# Side-chain substitutions in a minibinder against regX3

A protein surface that mixes exposed hydrocarbon with charged groups poses a double problem: a partner must cover the nonpolar atoms without stranding the charges away from water. The sensory transduction protein regX3 of Planctomycetes bacterium Poly30 presents such a site, with leucines lying among acidic and basic side chains. All structures and outcomes here come from prediction, and none was measured in the laboratory.

Target sequence: MKSQWASDALFDLTDQGSSLPRLHNPVVMRERVLMVEDDEALRTGMAEHLDARGFDVTCVADGLTALEQLLFADFDVILLDLGIPRMSGQKLLHELRREREIPRLPIVLLTGSDIQDAERAARHGVFAVHRKPAKARHIAQSLRSAVYYG

Starting minibinder, 93 residues: RRRRRRRRRRRRDLELLERAFRILRLMLRLVKDLDEEEEEEFSDRIEDARRRLRDLNREDRQEVMREIKRAMRRIVREYRRRGGDDDDDDDDD

The predicted pose of the binder on its target:
């Protein structure tokens, strides 16, 4: 299946301003997203929209499975819901930022939590906060910005 | 040449095992509060495991990784079981 990212992935990490052999083989850059969301319908729907927009999305329903995934795979950005069950998303965010041995990834929040909880979570250095309901295109733009600028 | 490849593989294995222990620590902190003494004990165990793992052959390092993965999955299963409206797990038998 042809990737929609192939033609626009010319920013090449393997060449610093000389001959670019990889230009004859387009670099496909699919940002790798770890999505932490317990609502199955939202998880599936958002993952489908993000995949269509060129993201490689791995979905998990809870913070513990998210940590397991960080062991076995590399990601560029985390899309995190603060309202995951039985575990404060704020606690997960705090622990991710506290542990220096895990790569510090940019985090974009997508949450139905009240605004004060989102603001408290944002003090832990998240890239952006989106409240539910949110349009997939806005989430995709935020994820790309987080990967590029975060 | 074979010796150099074994040394690179061993280094990668040890790095992954160290990360696995730290992730296991985070998982335990998310389901249980660790106090300062527990955190220090966990840190000491990670360092000790790191030192001991350097002496293991590849098969034994892979077995330790499998044990860590099983522990992680057990923690996740226990967490999900409690999330389904915690009863005190009342098995009469």
């Amino acid at each position: 299946m042809k990737s929609q990212w192939a033609s626009d992935a010319l920013f090449d990490l393997t060449d610093q301003g000389s001959s670019l052999p990889r230009l004859h083989n387009p670099v496909v850059m699919r940002e790798r997203v770890l999505m932490v969301e317990d609502d199955e319908a939202l998880r599936t729907g958002m993952a489908e929209h993000l995949d269509a927009r060129g993201f490689d999305v791995t979905c998990v329903a809870d913070g513990l499975t998210a940590l397991e995934q960080l062991l076995f795979a590399d990601f560029d950005v985390i899309l995190l819901d603060l309202g995951i069950p039985r575990m404060s998303g704020q606690k997960l965010l705090h622990e991710l930022r506290r542990e220096r041995e895990i790569p510090r990834l940019p985090i974009v929040l997508l949450t139905g939590s009240d605004i004060q909880d989102a603001e408290r979570a944002a003090r832990h250095g998240v890239f952006a906060v989106h409240r539910k309901p949110a349009k997939a295109r806005h989430i995709a733009q935020s994820l790309r910005s987080a990967v590029y600028y975060g | 040449r074979r010796r150099r490849r074994r040394r690179r593989r061993r280094r990668r294995d040890l790095e992954l095992l160290e990360r696995a222990f730290r992730i296991l620590r985070l998982m335990l902190r998310l389901v249980k509060d660790l106090d300062e003494e527990e955190e220090e004990e966990f840190s000491d165990r990670i360092e000790d495991a790191r030192r001991r793992l350097r002496d293991l052959n590849r098969e034994d390092r892979q077995e330790v990784m499998r044990e860590i993965k099983r522990a992680m999955r057990r923690i996740v299963r226990e967490y999900r079981r409690r999330g389904g409206d915690d009863d005190d797990d009342d098995d009469d038998d």

Substitutions are made in the binder. Each mutant is built from and compared with the reference, the best design up to that point.

## Arg19Gln/Asp86Asn

Arg19, in helix 1, rests on target Leu71, while the loop residue Asp86 has no stable contact. The calculation finds essentially no change. Gln19 only grazes the target and Asn86 stays free, suggesting that neither original charge is essential.

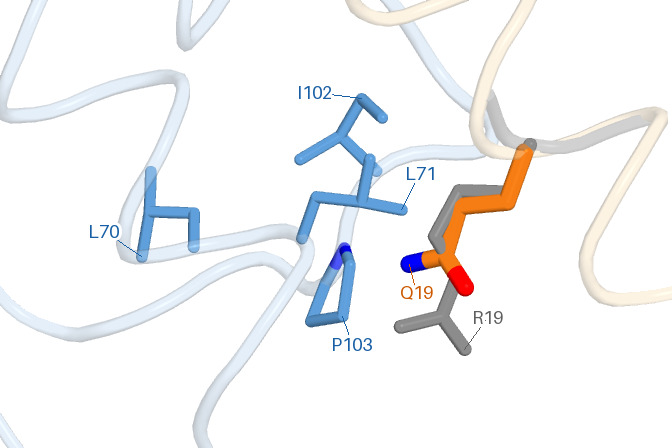
Arg19Gln near target Leu70, Leu71, Ile102 and Pro103, with the old side chain gray, the new one orange and target residues blue. These views use one predicted model apiece and draw its polar contacts as dashes; some don't hold up in repeat predictions, and the text doesn't count them.

## Leu16Met/Met27Trp

In helix 1, Leu16 touches target Leu71, and Met27 lies against target Leu64 and Leu67. The result is a large predicted loss. No reliable pose emerges. Tryptophan may be too bulky for this spot, although Leu16Met could also contribute.

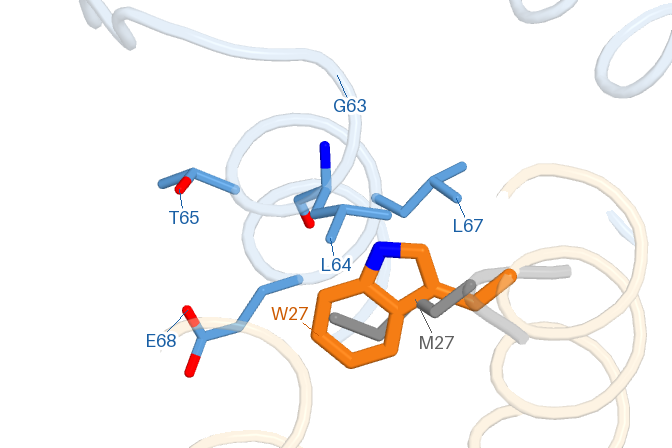
Met27Trp with target Leu64, Leu67 and Glu68.

## Arg19Phe/Met27Leu

Both residues being replaced cover target leucines: Leu71 for Arg19, Leu64 and Leu67 for Met27. This mutant is a poorer predicted binder. Its placement is uncertain, but hydrophobicity alone seems insufficient at these positions.

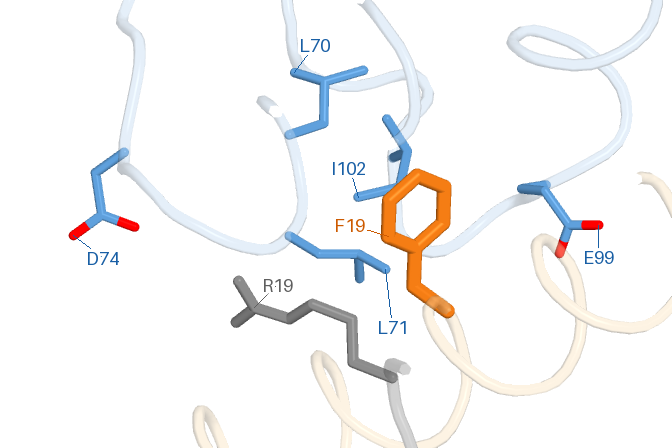
Arg19Phe with target Leu70, Leu71 and Ile102.

## Arg29Trp/Arg80His/Gly83Glu

Arg29 of helix 1 forms a salt bridge with target Glu95 and a backbone hydrogen bond to target Lys91. In helix 3, Arg80 pairs with target Asp62 and hydrogen-bonds to target Thr65, while Gly83 brushes target Arg86. The calculation disfavors the combination. No dependable complex is obtained, plausibly because the arginines that complemented target acids are gone.

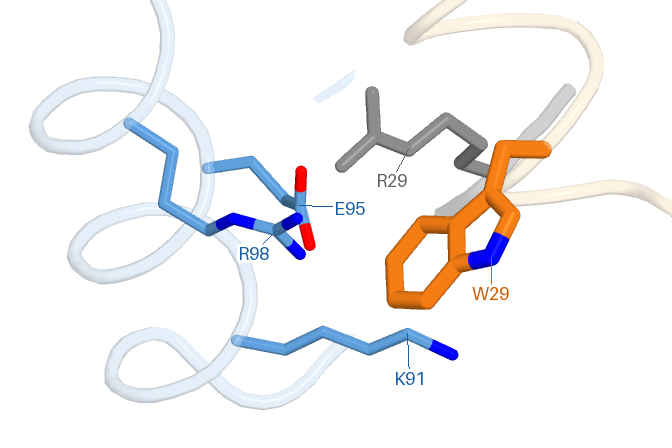
Arg29Trp with target Lys91, Glu95 and Arg98.

## Met27Leu/Asp33Tyr

Met27 covers target Leu64 and Leu67, and Asp33, in the loop after helix 1, pairs with target Lys91. A predicted loss follows, with no well-defined pose. Tyrosine cannot replace the ion pair, but Met27Leu, common to this mutant and Arg19Phe/Met27Leu, is also suspect.

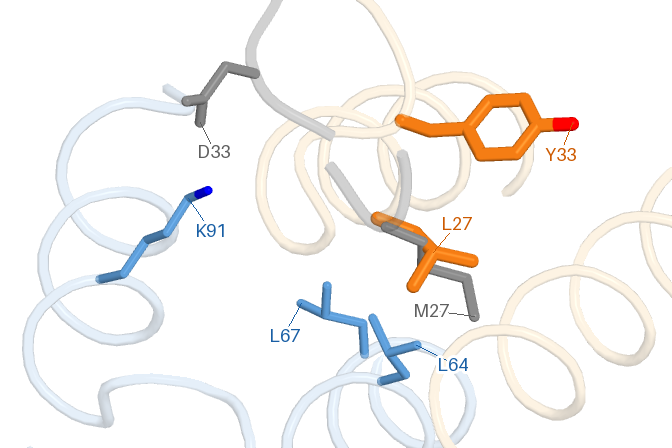
Met27Leu and Asp33Tyr with target Leu64, Leu67 and Lys91.

## Arg19Glu/Leu30Asp

Arg19 touches target Leu71, while Leu30 of helix 1 nestles among target Leu64, Leu67, Met87, Lys91, Leu92 and Glu95. The mutant is strongly disfavored by the calculation and cannot be placed reliably. Burying a carboxylate in this largely nonpolar hollow is probably costly, though the charge reversal at 19 may add to the damage.

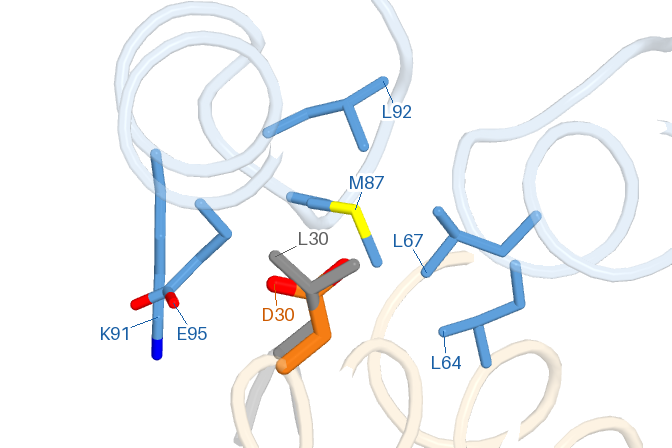
Leu30Asp among target Leu64, Leu67, Met87 and Leu92.

## Arg19Lys/Leu26Ala

Arg19 lies on target Leu71, and Leu26, further along helix 1, meets target Leu67, Glu99 and Ile102. The pair gives a large predicted gain and becomes the reference.

Lys19 hydrogen-bonds to the backbone of target Leu70 and rests on target Leu71 and Pro103, while Ala26 fits against target Leu67 and Glu95. Binder Leu30 now reaches target Gly63, and binder Ile75 reaches target Leu64. A smaller residue at 26 may let the helix settle closer, but its share cannot be separated from the lysine's.

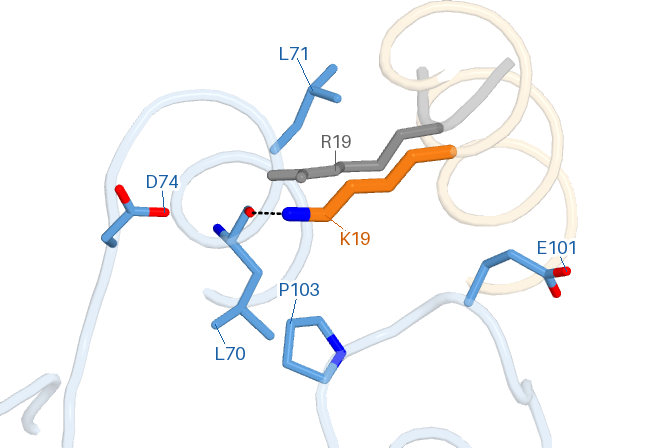
Arg19Lys with target Leu70, Leu71 and Pro103.

## Glu18Arg/Arg22Ser

In helix 1, Glu18 sits near the like charge of target Glu101. Arg22 touches that residue and forms a salt bridge with target Glu99. This mutant is a better predicted binder, and both substitutions are carried forward. Arg18 lies against target Glu101, and Ser22 hydrogen-bonds to target Glu99. Relief of repulsion is a likely benefit, with serine preserving a polar link.

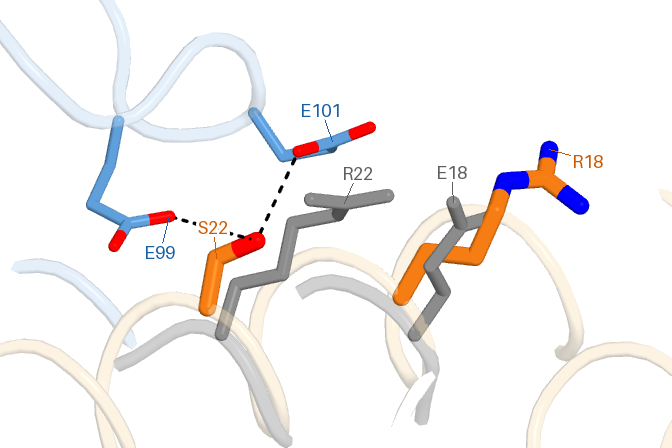
Arg22Ser and Glu18Arg with target Glu99 and Glu101.

## Val31Ile/Arg73Tyr

Val31 of helix 1 contacts target Leu64, whereas Arg73 of helix 3 by now only skims target Glu68 and Phe72. The prediction is about level, so the reference stands. Ile31 keeps the same contact and Tyr73 makes no lasting one, so the extra carbon at 31 apparently adds little.

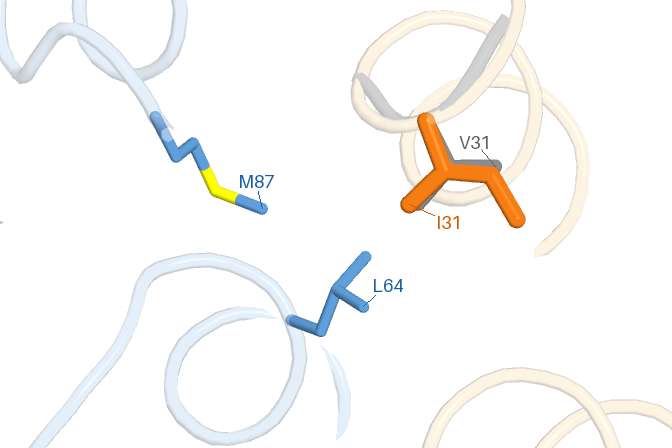
Val31Ile with target Leu64 and Met87.

## Lys19Tyr/Ile23Met/Arg50Tyr

Lys19 bonds to the backbone of target Leu70, Ile23 of helix 1 covers target Leu67, Leu70, Leu71 and Ile102, and Arg50 of helix 2 pairs with target Glu101. Together the substitutions bring a predicted loss. Tyr19 retains the hydrogen bond, but Met23 leaves target Leu71, the salt bridge disappears, and binder Leu16, Ala26 and Ile75 lose leucine contacts. Looser packing and lost charge pairing could both be responsible.

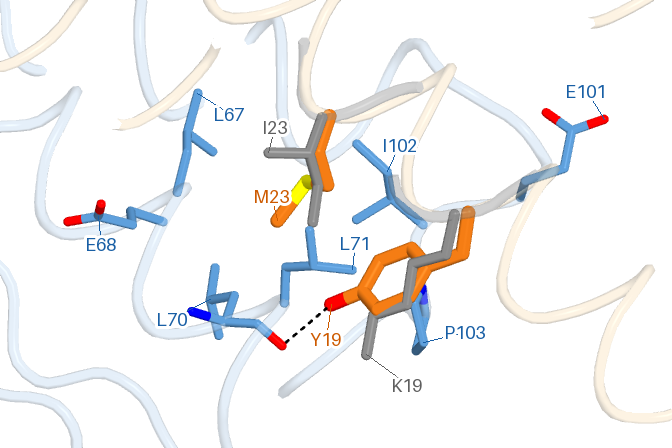
Lys19Tyr and Ile23Met with target Leu67, Leu70, Leu71 and Ile102.

## Arg8Glu/Glu39Asp

Arg8, early in helix 1, makes no persistent contact, and Glu39 of helix 2 pairs with target Arg98. The calculation is indifferent to this mutant. Neither new residue engages the target, which suggests that this salt bridge is dispensable.

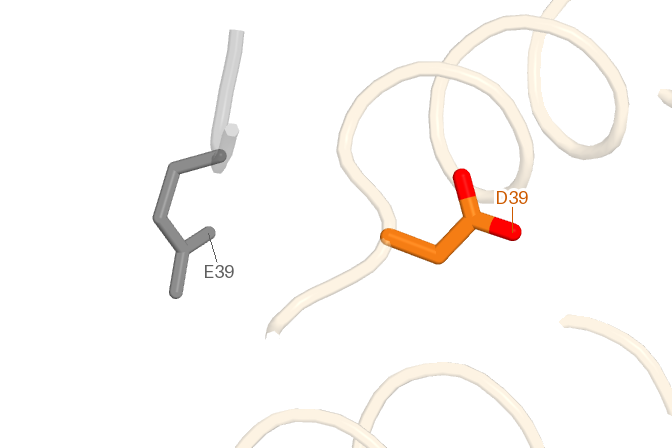
Glu39Asp, with no target residue close enough to draw.

## Lys19Tyr/Val31Ser/Met72Arg

Lys19 lies by target Leu70, Leu71 and Pro103, Val31 touches target Leu64, and Met72 of helix 3 touches target Leu71. The mutant is a far poorer predicted binder. Arg72 gains a salt bridge to target Glu68, but Ser31 disengages and the binder shifts, drawing its Leu16 and Ala20 off target Leu71. The new ion pair apparently cannot offset the disturbed packing.

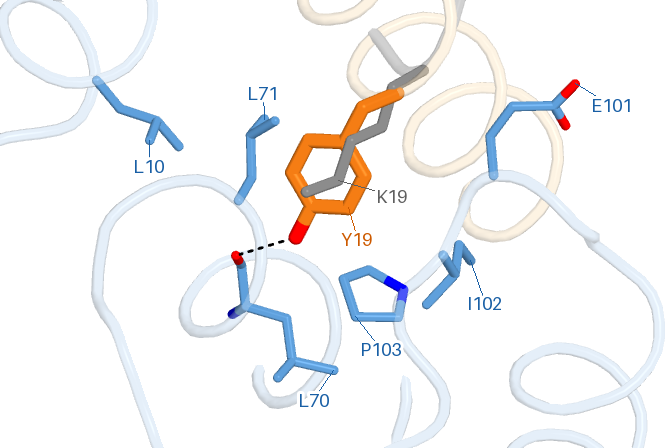
Lys19Tyr with target Leu70, Leu71, Ile102 and Pro103.

## Ala20Asp/Arg82Met

Ala20 of helix 1 sits against target Leu71, and Arg82 of helix 3 hardly reaches target Arg86. The predicted loss is large. Met82 has no stable contact, while Asp20 remains against target Leu71, from which binder Leu16 and Lys19 withdraw. A carboxylate pressed onto hydrocarbon is the likelier cause, since it sheds water without finding a polar partner.

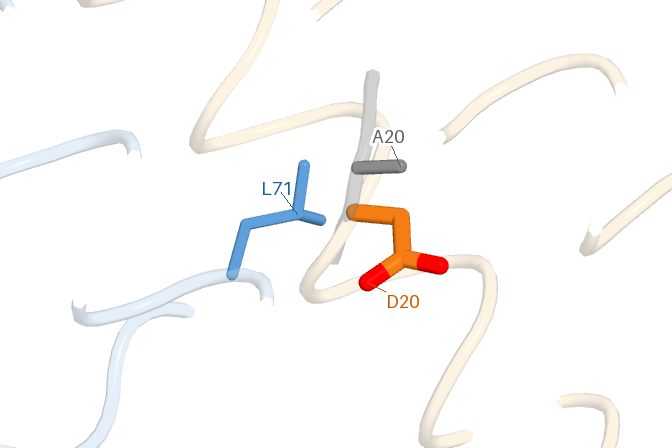
Ala20Asp with target Leu71.

## Ser22Tyr/Val31Ile/Glu39Gln

Ser22 hydrogen-bonds to target Glu99, Val31 touches target Leu64, and Glu39 pairs with target Arg98. This combination is disfavored by the calculation. Tyr22 lies on target Glu99 and Glu101 without the hydrogen bond, Ile31 keeps its contact, and Gln39 disengages. Because Val31Ile and loss of that salt bridge were tolerated earlier, suspicion falls mainly on the tyrosine.

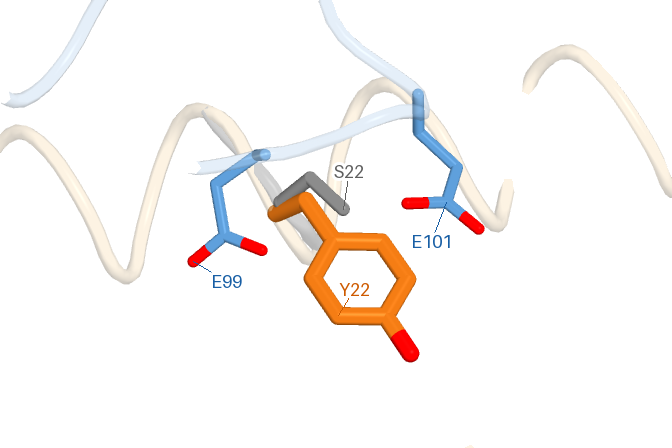
Ser22Tyr with target Glu99 and Glu101.

## Ser22His/Ala26Lys

Ser22 bonds to target Glu99, and Ala26 fits against target Leu67 and Glu95. Enlarging both yields a poorer predicted binder. Lys26 forms salt bridges with target Glu95 and Glu99, yet His22 lacks the serine's hydrogen bond, and binder Lys19, Ile23 and Arg25 lose contacts. Close approach of the helix may matter more here than added charge pairing.

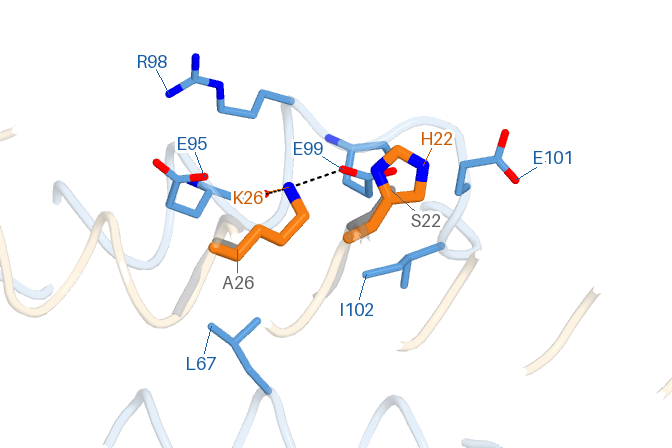
Ala26Lys and Ser22His with target Leu67, Glu95, Glu99 and Glu101.

## Lys69Glu/Met72Phe/Tyr79Pro

Along helix 3, Lys69 touches target Phe72, Met72 touches target Leu71, and Tyr79 spreads over target Asp62, Leu64, Arg86 and Met87. The calculation strongly disfavors this mutant. The binder shifts, with Glu69 and Phe72 both lying on target Phe72 and Pro79 out of contact. Proline removes a broad ring and may distort the helix, making it the leading suspect.

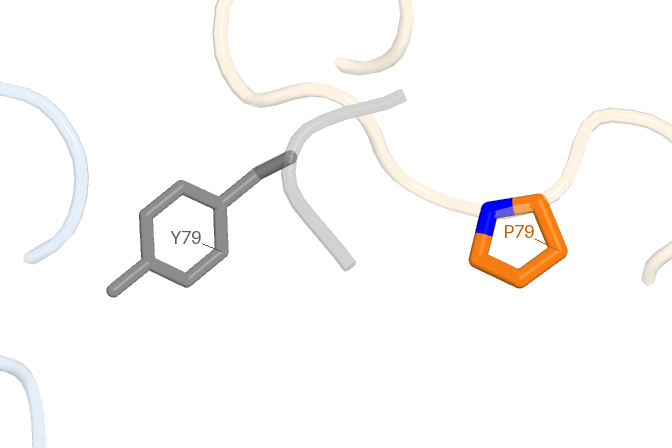
Tyr79Pro, with no target residue close enough to draw.

## Glu39Asp/Lys69Leu/Val76Arg

Glu39 pairs with target Arg98, while in helix 3 Lys69 meets target Phe72 and Val76 meets target Leu64. The mutant is favored by the calculation and becomes the reference.

Asp39 keeps the salt bridge this time, Leu69 rests on target Phe72, and Arg76 pairs with target Glu68. Binder Met27 also reaches target Glu68, although binder Leu16 and Ile23 leave target Leu71. Since Glu39Asp appeared neutral before, the gain probably comes from helix 3, through the leucine, the new ion pair or both.

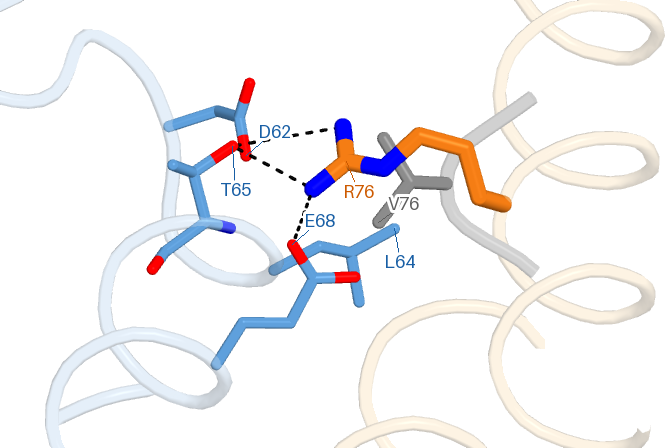
Val76Arg with target Asp62, Leu64, Thr65 and Glu68.

## Asp35Thr/Asp91Glu

Both binder aspartates lie in loops, without steady target contact. Their replacement is a predicted loss. The new side chains also stay free, yet binder Arg29 and Asp33 lose their bonds to target Lys91. Direct contacts do not explain this effect.

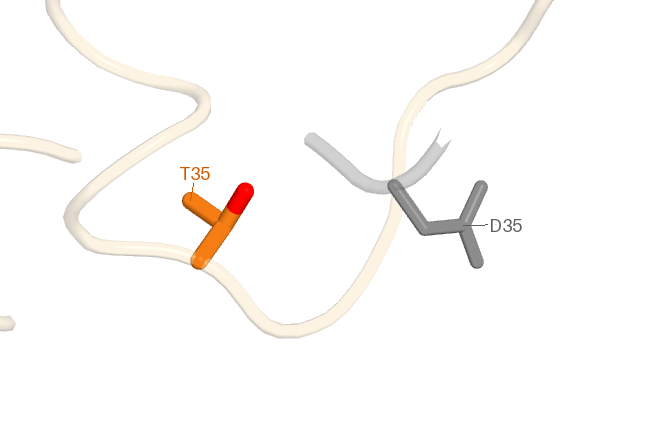
Asp35Thr, with no target residue close enough to draw.

## The resulting design

The best design combines Arg19Lys/Leu26Ala, Glu18Arg/Arg22Ser and Glu39Asp/Lys69Leu/Val76Arg. It is a far better predicted binder than the starting sequence, with a confidently modelled interface.

Final sequence: RRRRRRRRRRRRDLELLRKAFSILRAMLRLVKDLDEEEDEEFSDRIEDARRRLRDLNREDRQEVMREILRAMRRIRREYRRRGGDDDDDDDDD

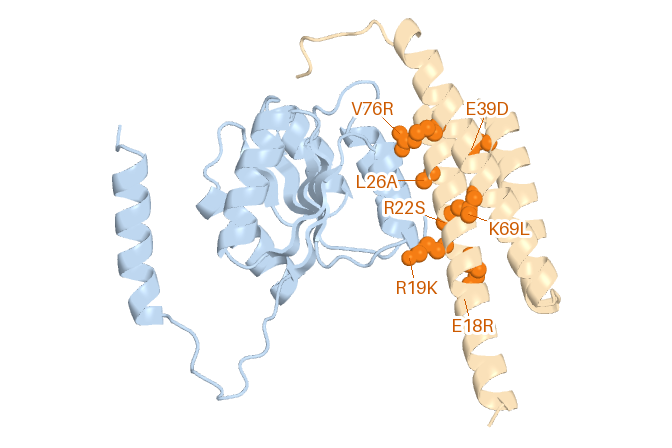
The whole final complex, with the target pale blue, the binder pale orange and side chains that differ from the start as orange spheres.

## What the target asks of a binder

The predictions favor a nonpolar core spanning binder helices 1 and 3. Ile23, Met27, Leu30, Val31, Ile75 and Tyr79 together cover target Leu64 and Leu67, while Ala20 and Met72 meet target Leu71, and Leu69 meets target Phe72. Small residues appear to suit binder positions 22 and 26, with a hydrogen-bond donor at 22.

Around this core, the favored design places binder Arg18, Arg25, Arg29 and Arg76 against target Glu101, Glu99, Glu95 and Glu68, respectively. Binder Asp33 pairs with target Lys91, and binder Lys19 bonds to the backbone of target Leu70.

Because substitutions were made in groups, individual assignments remain inferences. On that footing, the predictions argue against acids at binder positions 20 and 30, aromatic rings at 19 and 22, replacement of Met27, proline at 79, and salt bridges gained at the expense of close nonpolar packing.